Biochemist: The target is a CBS domain-containing protein from Nitrososphaeria, and the binder is a 71-residue minibinder.
Target: MHDDKTTSVTSIMTPPPHETADRSDNVDTIIRTMTMKNKGSVVILNELKHPVGIITERDIVRRLVFESKDPKLTFVSEIMSSPLISLNDDAYIYDAAFVMTKYSIRRLPIIKDNILLGIVTATDLARRMYEENRKDPCLHAIARARFLEKTA
Starting binder: MKKLRIFFRIYQFILFAIKFIKDLKEQLKEGDDDDDDEELKEIVDKWQEELKELIEAMKEMLKKFEDDNGQ

Modelled complex:
């Protein structure tokens, strides 16, 4: 609990460039962006360049391919996940874990003043929390006590 | 006591982590296409195993604490 107040989401978020697209773009544009950048998600912006949604490769498969839609004739807004679930840059990693669990999502945009600052992924979050867990001296003491009892 | 407060803080963290891991494992069963999926699966499996051991250790420590202070 105490340690999650000192580890900011900005310390673990994916650095620039941020993959974005306009909600009036065709899905073909998103597929090209994902392929060129080898990225699994793209944040969707409105006309004011504010983040309003997100599309993942899973969304493409489930909402475009499975429904036999033409990517050149389908707008991004038709398949994007909205409303966009996000956190501010003053959030901590445990806030991100809570939100990811609550909404069952694995990518969480970090937004300040309608500007996308980065994306926290479940992998980055899990890696950092696991590393902190393994370094916690109280958890080490608990694990060591059980080991000694099992060998006695 | 200070030791008991630390114990329950750690216990709450472990329960939270277990819930987070359970949700991630459920999502991964749905066949996601993320380039990170194999790393995430490895982390989640290792962490879940370690958390199971920690929970059992904490239960044993609590029983000993209660026995020692039940006098």
């Amino acid at each position: 609990m105490h340690d999650d107040k000192t580890t900011s989401v900005t310390s673990i978020m994916t650095p620039p460039p941020h993959e974005t697209a306009d909600r009036s773009d065709n899905v073909d544009t998103i597929i090209r962006t994902m392929t060129m950048k080898n990225k699994g998600s793209v944040v969707i912006l409105n006309e004011l360049k504010h983040p309003v949604g997100i599309i993942t490769e899973r969304d493409i498969v489930r909402r475009l391919v499975f429904e036999s839609k033409d990517p050149k004739l389908t707008f991004v807004s038709e398949i994007m996940s909205s409303p966009l679930i996000s956190l501010n840059d003053d959030a901590y990693i445990y806030d991100a874990a809570f939100v990811m669990t609550k909404y069952s999502i694995r990518r969480l945009p970090i937004i300040k003043d309608n500007i996308l600052l980065g994306i926290v992924t479940a992998t980055d979050l899990a890696r950092r929390m696991y590393e902190e867990n393994r370094k916690d001296p109280c958890l080490h003491a608990i694990a060591r006590a059980r080991f000694l009892e099992k060998t006695a | 006591m200070k030791k008991l407060r630390i114990f329950f803080r750690i216990y709450q963290f472990i329960l939270f982590a277990i819930k987070f891991i359970k949700d991630l494992k459920e999502q991964l069963k749905e066949g996601d296409d993320d380039d990170d999926d194999e790393e995430l699966k490895e982390i989640v499996d290792k962490w879940q195993e370690e958390l199971k051991e920690l929970i059992e250790a904490m239960k044993e420590m609590l029983k000993k604490f209660e026995d020692d202070n039940g006098q």
Every structure and every binding call here is computed, not measured. The first mutant is Phe13→Thr/Phe20→Met/Asp36→Leu/Lys46→Met, which touches both helices and the loop between them. How does it do against the starting design, our first template?

Structural biologist: It underperforms badly in silico, so the template stays. In the template, Phe13 lies against the target's Tyr94 and Asn133, while Phe20 fills a pocket formed by Ala97, Met100, Leu125, Ala126 and Met129. Asp36 touches Thr123, and Lys46 only grazes Tyr130. The model can't dock the mutant with any confidence, so there are no new contacts to read. Losing two aromatic rings from helix 1 probably hurts, but the four changes can't be separated.

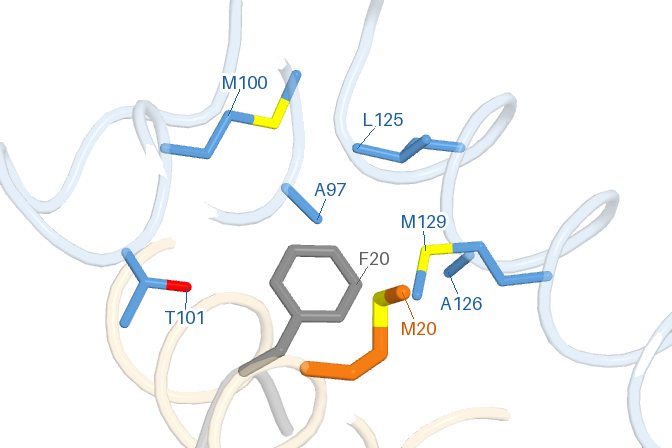
Phe20→Met with the variant laid onto the earlier pose: old side chain gray, new one orange, and target residues Ala97, Met100, Thr101, Leu125, Ala126 and Met129 blue. These views use one predicted model apiece and draw its polar contacts as dashes; only those that persist from model to model count as bonds in the text.

Biochemist: Now two neighbours in helix 2, Lys46→Leu/Trp47→Phe?

Structural biologist: This mutant underperforms the template in silico and is dropped. Leu46 gains a real contact with the target's Tyr130. Phe47 still reaches Met129, Tyr130 and Asn133, as Trp47 did, but a single ring likely covers less of that surface than indole. Nearby, Asp23 loses Ser104 and Ile43 loses Tyr130. The pair alone doesn't show which change costs more.

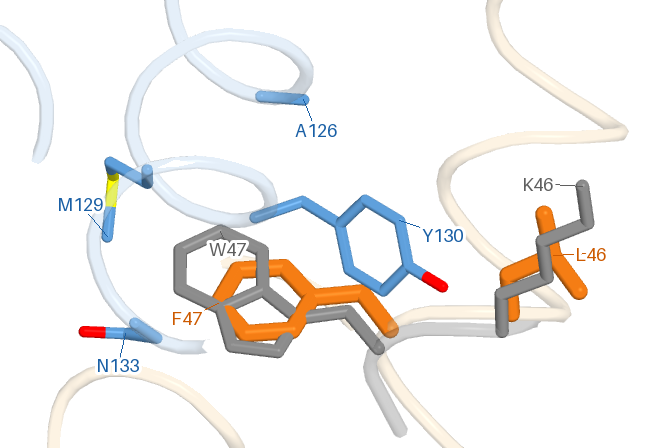
Lys46→Leu and Trp47→Phe beside target residues Ala126, Met129, Tyr130 and Asn133.

Biochemist: Asp23→Asn/Met58→Ala puts one change in each helix. What happens?

Structural biologist: It outperforms the template in silico and becomes the new one. Asp23 touches the target's Thr101 and Ser104 and hydrogen-bonds to Ser104; Asn23 keeps that bond and the Thr101 contact. Both target partners are uncharged, so a neutral amide may suit them as well as a carboxylate does. Met58 sits on Ile142, which Ala58 only grazes. Credit belongs to the pair.

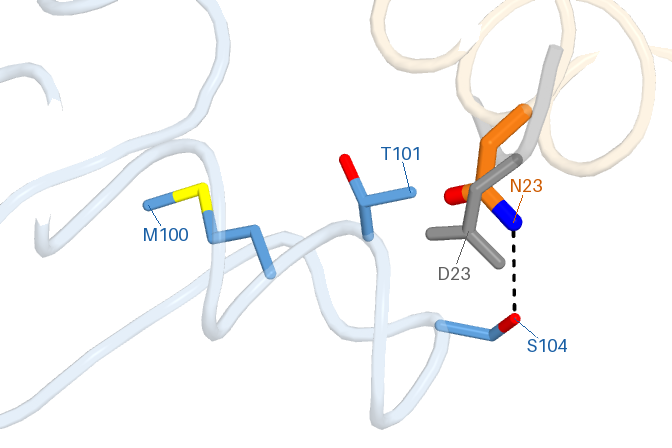
Asp23→Asn beside target residues Met100, Thr101 and Ser104.

Biochemist: Against that template, take Phe16→His/Leu28→Tyr/Gly31→Ala/Glu53→Pro, spread over helix 1, the loop and helix 2.

Structural biologist: It falls far short of the template in silico. Phe16 had been resting on the target's Ala97 and Phe98, and the backbone of Gly31 had hydrogen-bonded to Arg106. Leu28 and Glu53 made only marginal contact. No trustworthy docking emerges for the mutant. Putting a polar imidazole on a greasy patch is one likely cost, and proline within a helix is another, but the blame can't be divided.

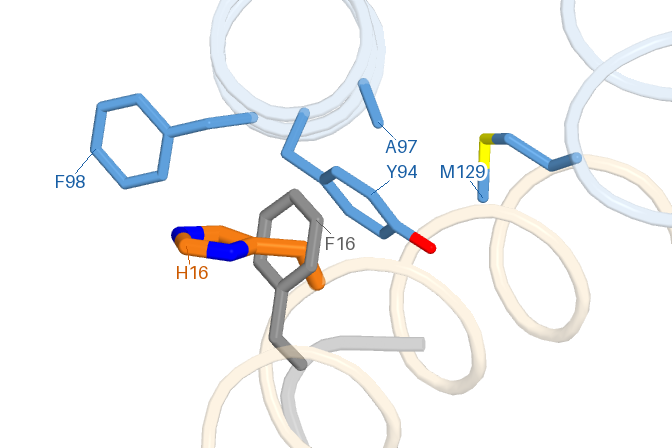
Phe16→His beside target residues Tyr94, Ala97, Phe98 and Met129.

Biochemist: And Glu50→Gly/Ala57→Ser, both in helix 2?

Structural biologist: That one also underperforms by a wide margin in silico, and the template holds. Glu50 hydrogen-bonds to the target's Tyr130 and forms a salt bridge with Arg134; Gly50, having no side chain, does neither. Ala57 touches Ile142 and Arg146, and Ser57 holds onto neither. The missing carboxylate is a plausible major loss, though the two changes come together.

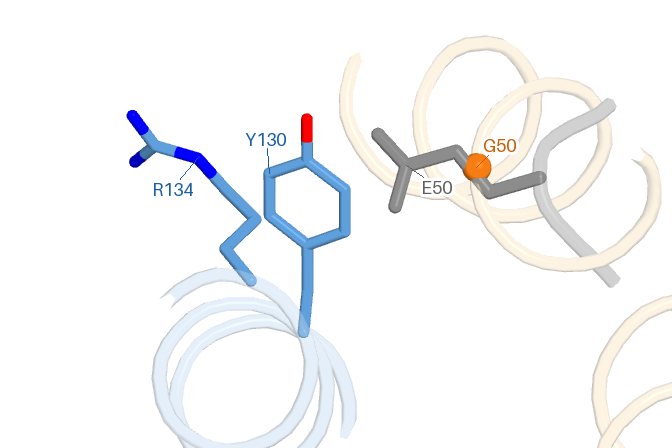
Glu50→Gly beside target residues Tyr130 and Arg134.

Biochemist: Trp47→Phe again, this time by itself?

Structural biologist: It underperforms the template in silico, and here nothing else has changed. Phe47 touches the same target residues as Trp47: Met129, Tyr130 and Asn133. The likeliest reason is size, since the smaller ring fills the site less fully. Lys46 picks up Tyr130, while Asp36 loses Thr123.

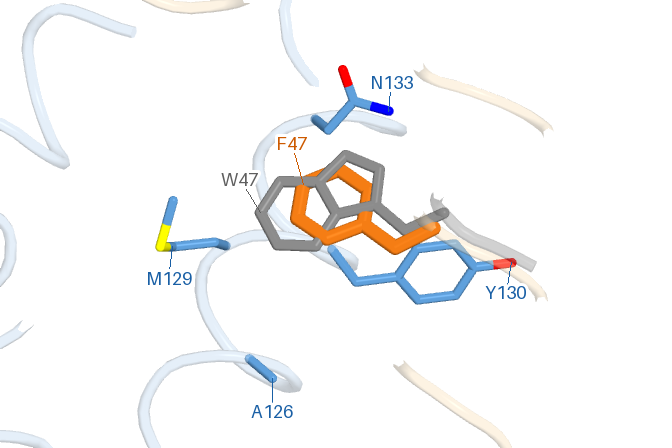
Trp47→Phe beside target residues Ala126, Met129, Tyr130 and Asn133.

Biochemist: Phe20→Tyr, alone in helix 1, adds just a hydroxyl. Does that matter?

Structural biologist: It does: the mutant underperforms the template in silico. Tyr20 keeps the contacts with the target's Ala97, Leu125, Ala126 and Met129, and its side chain even hydrogen-bonds to the backbone of Ala122. That gain doesn't make up the difference, perhaps because a polar hydroxyl is costly to bury among mostly nonpolar neighbours.

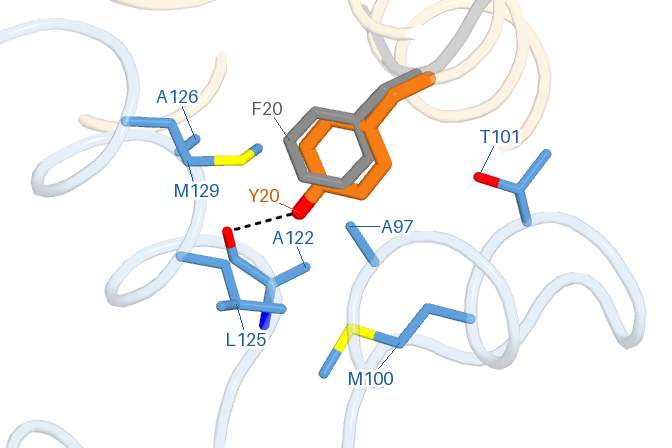
Phe20→Tyr beside target residues Ala97, Met100, Thr101, Ala122, Leu125, Ala126 and Met129.

Biochemist: Asp33→Pro/Trp47→Phe pairs a loop change with the Trp47 change we have just seen.

Structural biologist: The pair underperforms in silico, so the template is unchanged. Asp33 forms a salt bridge with the target's Arg106, and its backbone hydrogen-bonds to Arg107. Pro33 has no charge to offer and lies on Val61 instead. Phe47 again keeps Met129, Tyr130 and Asn133. As Trp47→Phe is unfavorable alone, this result says little about Pro33.

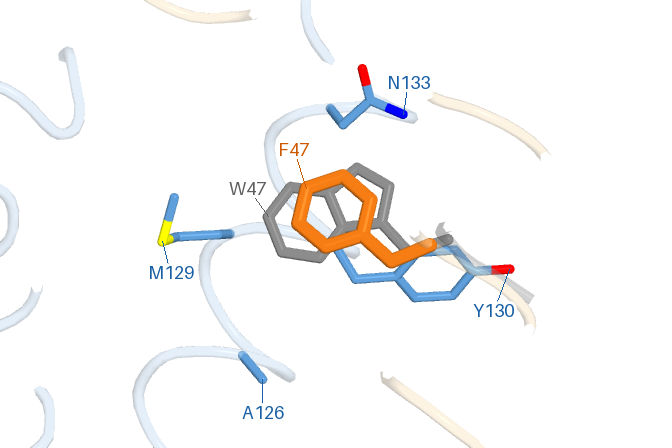
Trp47→Phe beside target residues Ala126, Met129, Tyr130 and Asn133.

Biochemist: Then what about Asp33→Glu alone, which keeps the charge?

Structural biologist: It runs about level with the template in silico and isn't carried forward. Glu33 loses both the salt bridge to the target's Arg106 and the backbone hydrogen bond to Arg107, and only skims Glu57. Other acidic residues in this loop also face those arginines, which may be why the loss makes so little difference.

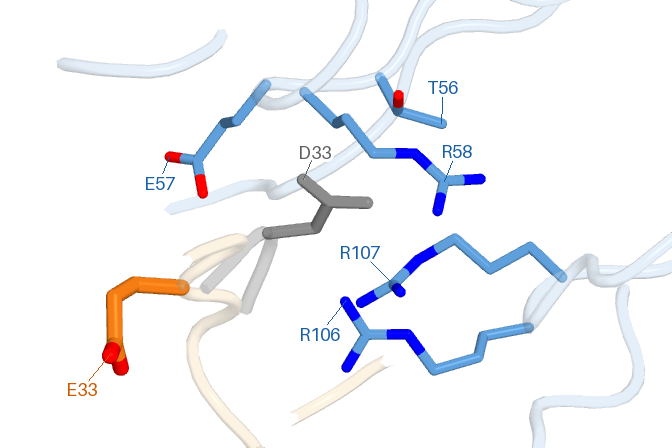
Asp33→Glu beside target residues Thr56, Glu57, Arg58, Arg106 and Arg107.

Biochemist: Next, Ala17→Asn/Asp34→Glu/Asp35→Gly/Lys46→Pro: one change in helix 1, two in the loop, one in helix 2.

Structural biologist: This mutant outperforms the template in silico and replaces it. Ala17 had no steady contact; Asn17 hydrogen-bonds to the target's Asn133. Glu34 keeps the salt bridge Asp34 made with Arg107, and adds contact with Arg106 and a backbone hydrogen bond to Arg107. Positions 35 and 46 stay marginal before and after. The new polar contacts may help, but no single change can claim the gain.

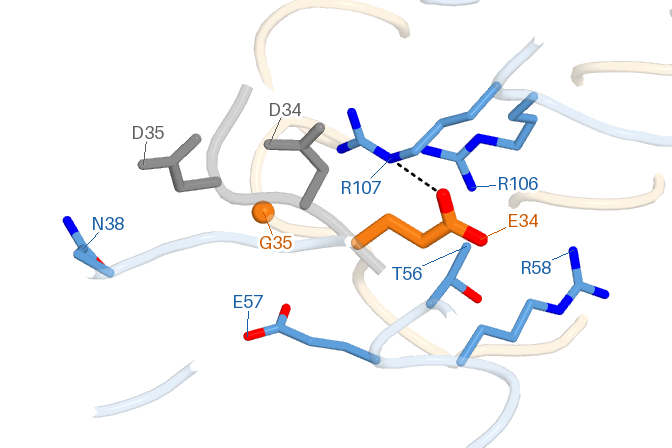
Asp34→Glu and Asp35→Gly beside target residues Asn38, Thr56, Glu57, Arg58, Arg106 and Arg107.

Biochemist: With that as template, how does Ile14→Met/Asp32→Phe/Leu40→Ala/Leu51→Ala fare?

Structural biologist: Far worse than the template in silico. The binder shifts on the target. Ile14 had touched Leu139, and Met14 meets Met129 instead. Asp32 had paired with Arg58 and Arg62; Phe32 lands on Val61. Leu40 loses Thr123 on becoming alanine, and position 51 goes from slight contact to none. Giving up a negative charge beside two arginines probably hurts, but this is a joint result.

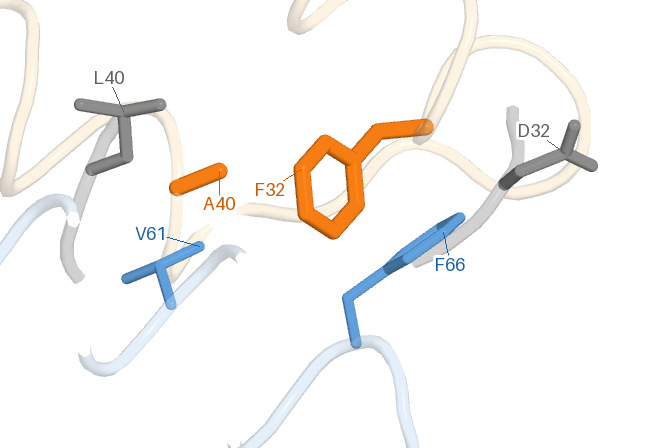
Asp32→Phe and Leu40→Ala, with the old binder laid onto the new pose, beside target residues Val61 and Phe66.

Biochemist: Asn17→Gln lengthens the new helix 1 side chain by one carbon.

Structural biologist: It is on par with the template in silico, so the template stays. Gln17 makes the same hydrogen bond to the target's Asn133, presumably because it carries the same amide group. A few contacts drop out elsewhere, including Phe13 with Leu139 and Trp47 with Asn133, without a visible penalty.

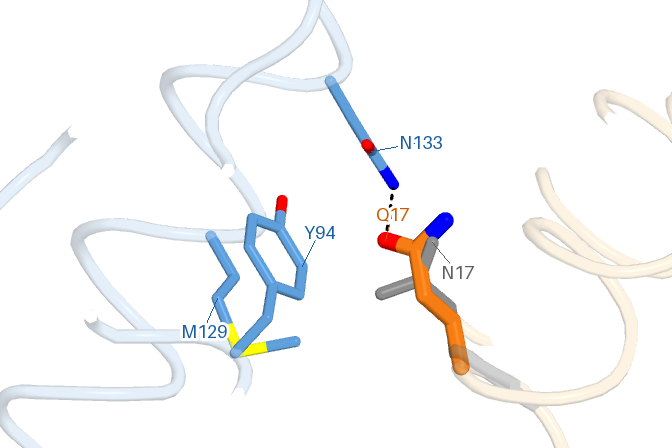
Asn17→Gln beside target residues Tyr94, Met129 and Asn133.

Biochemist: Leu24→Phe/Trp47→Ile swaps a hydrophobic residue in each helix.

Structural biologist: It underperforms heavily in silico. Leu24 sits on the target's Ala122, and Trp47 spans Ala126, Met129, Tyr130 and Asn133. With both replaced, the predicted docking is too uncertain to interpret. Isoleucine lacks an aromatic ring to cover that span, a likely part of the problem, though Phe24 may contribute.

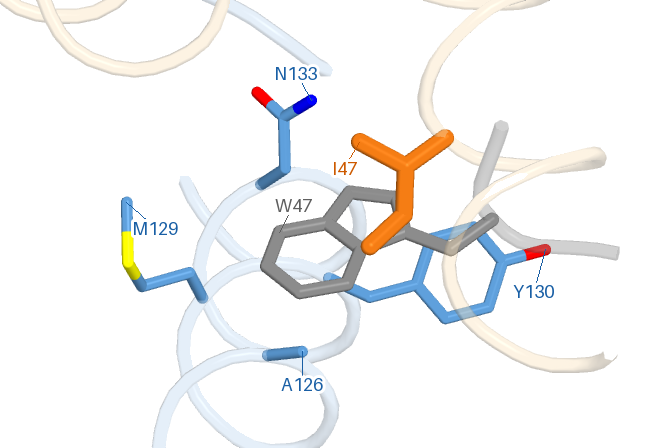
Trp47→Ile beside target residues Ala126, Met129, Tyr130 and Asn133.

Biochemist: Leu51→Asn/Glu56→Tyr, both in helix 2?

Structural biologist: No real difference from the template in silico, and it isn't adopted. Leu51 had only brushed the target's Asn133, and Asn51 makes no lasting contact. Tyr56 now lies against Arg146, where Glu56 made little contact, but Glu60 loses its salt bridge to that same arginine. Gain and loss may roughly cancel.

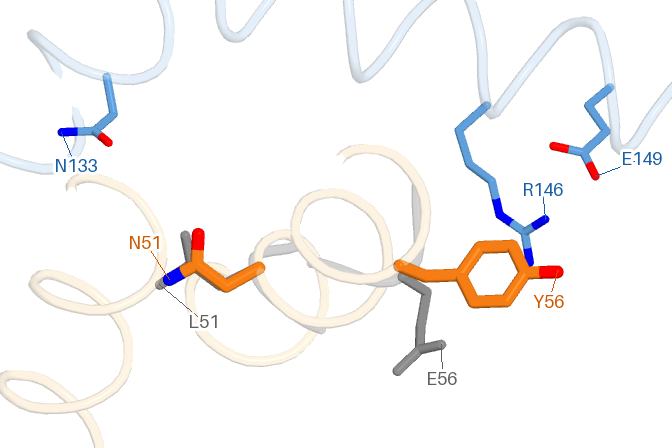
Glu56→Tyr and Leu51→Asn beside target residues Asn133, Arg146 and Glu149.

Biochemist: Leu40→Tyr/Trp47→Leu, again in helix 2?

Structural biologist: Another mutant that underperforms by a large margin in silico. Leu40 touches the target's Thr123, and Trp47 makes its usual broad contact. The model finds no reliable placement once both change. Leucine, like isoleucine, is greasy but has no ring, so losing the indole is a reasonable suspect; Tyr40 can't be cleared.

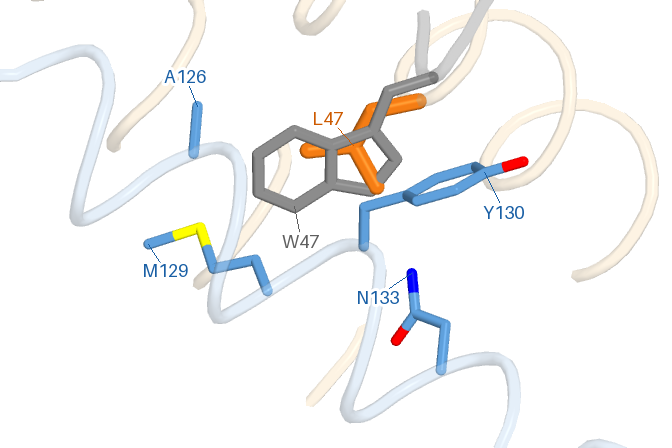
Trp47→Leu beside target residues Ala126, Met129, Tyr130 and Asn133.

Biochemist: Ile10→Thr, near the start of helix 1, on its own?

Structural biologist: It outperforms the template in silico and takes its place. Ile10 touches the target's Met1, Cys138 and Ile142; Thr10 keeps the last two and gives up Met1. Phe13 gains Lys5. These contacts don't explain the improvement, but they do suggest that a smaller, more polar side chain is tolerated here.

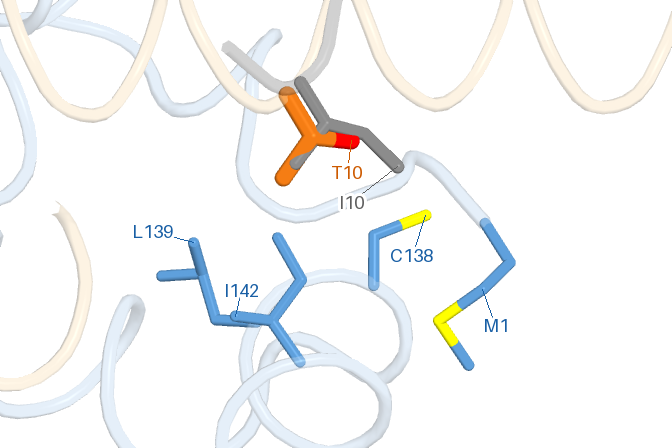
Ile10→Thr beside target residues Met1, Cys138, Leu139 and Ile142.

Biochemist: On that template, Phe20→Val/Ala58→Ile?

Structural biologist: It underperforms severely in silico. Phe20 packs against the target's Ala97, Leu125, Ala126 and Met129, whereas Val20 is left with faint contact to Ala97, Thr101 and Met129. Ile58 still meets Ile142, as Ala58 does. Asn17 also loses its hydrogen bond to Asn133. Valine is probably too small for the Phe20 site, though the changes aren't isolated.

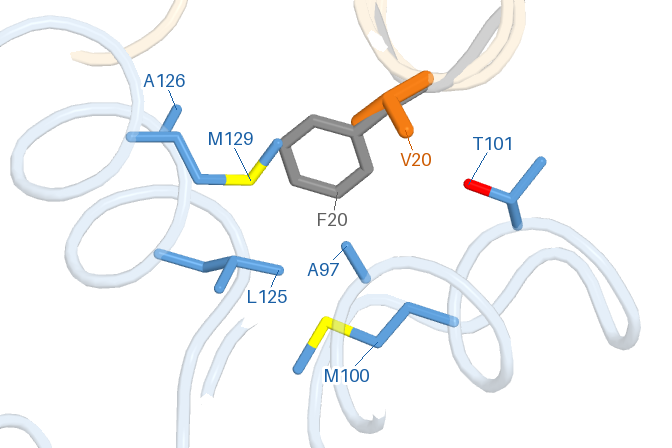
Phe20→Val beside target residues Ala97, Met100, Thr101, Leu125, Ala126 and Met129.

Biochemist: And Gln27→Met/Glu50→Asp, one in each helix?

Structural biologist: It performs about as well as the template in silico, so nothing is carried forward. Met27 keeps the target's Ser104 and Arg106 and adds Ile105. Asp50 holds the hydrogen bond to Tyr130 but loses the salt bridge to Arg134, probably because its side chain is shorter. The two effects may offset each other.

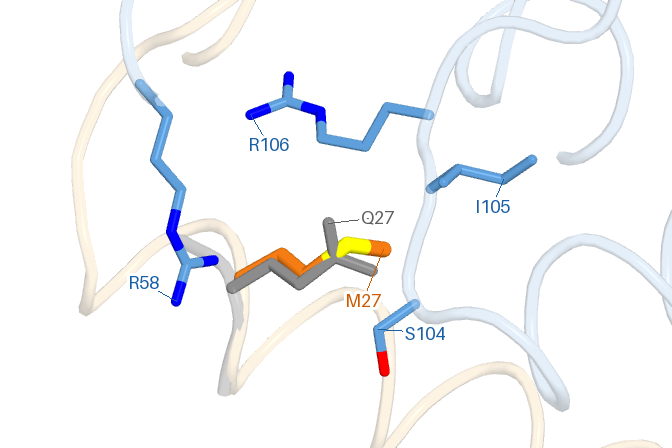
Gln27→Met beside target residues Arg58, Ser104, Ile105 and Arg106.

Biochemist: Which design does that leave on top?

Structural biologist: The Ile10→Thr mutant. It differs from the starting design by Ile10→Thr/Ala17→Asn/Asp23→Asn/Asp34→Glu/Asp35→Gly/Lys46→Pro/Met58→Ala, and it outperforms that design by a wide margin in silico.
Final binder: MKKLRIFFRTYQFILFNIKFIKNLKEQLKEGDDEGDDEELKEIVDPWQEELKELIEAAKEMLKKFEDDNGQ

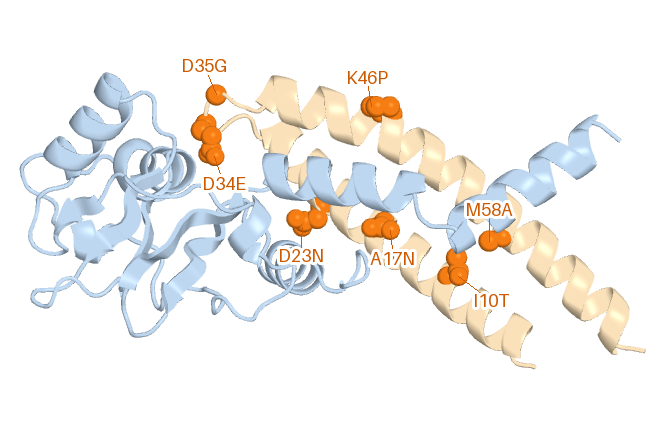
The whole final complex, with the target pale blue, the binder pale orange, and the side chains that differ from the start shown as orange spheres.

Biochemist: So what does this target want from a binder?

Structural biologist: The predictions favor a greasy, aromatic core flanked by acids. Position 20 wants phenylalanine: tyrosine alone does worse, and the mutants carrying methionine or valine do much worse. Position 47 wants tryptophan: phenylalanine alone does worse, and isoleucine and leucine appear only in mutants that fail heavily. Phe13 and Phe16 extend this surface, and the mutants that replace them with polar residues also do badly, though always alongside other changes.

Around that core, acids suit the target's arginines. Glu30 and Asp32 face Arg58 and Arg62, Glu34 and Asp36 reach Arg107, and Glu39 pairs with Arg127. Single acids aren't equally critical, since Asp33→Glu loses its salt bridge at no clear cost. At position 50, keep a carboxylate that can reach Tyr130: aspartate appears in a mutant that holds level, glycine in one that drops sharply.

Polar side chains fit where the partners are polar: Asn23 at Ser104, and Asn17 or Gln17 at Asn133. Position 10 favors threonine over isoleucine. What to avoid is shrinking or adding polarity to the residues at 20 and 47, and, more tentatively, stripping the charge from positions 32 and 50.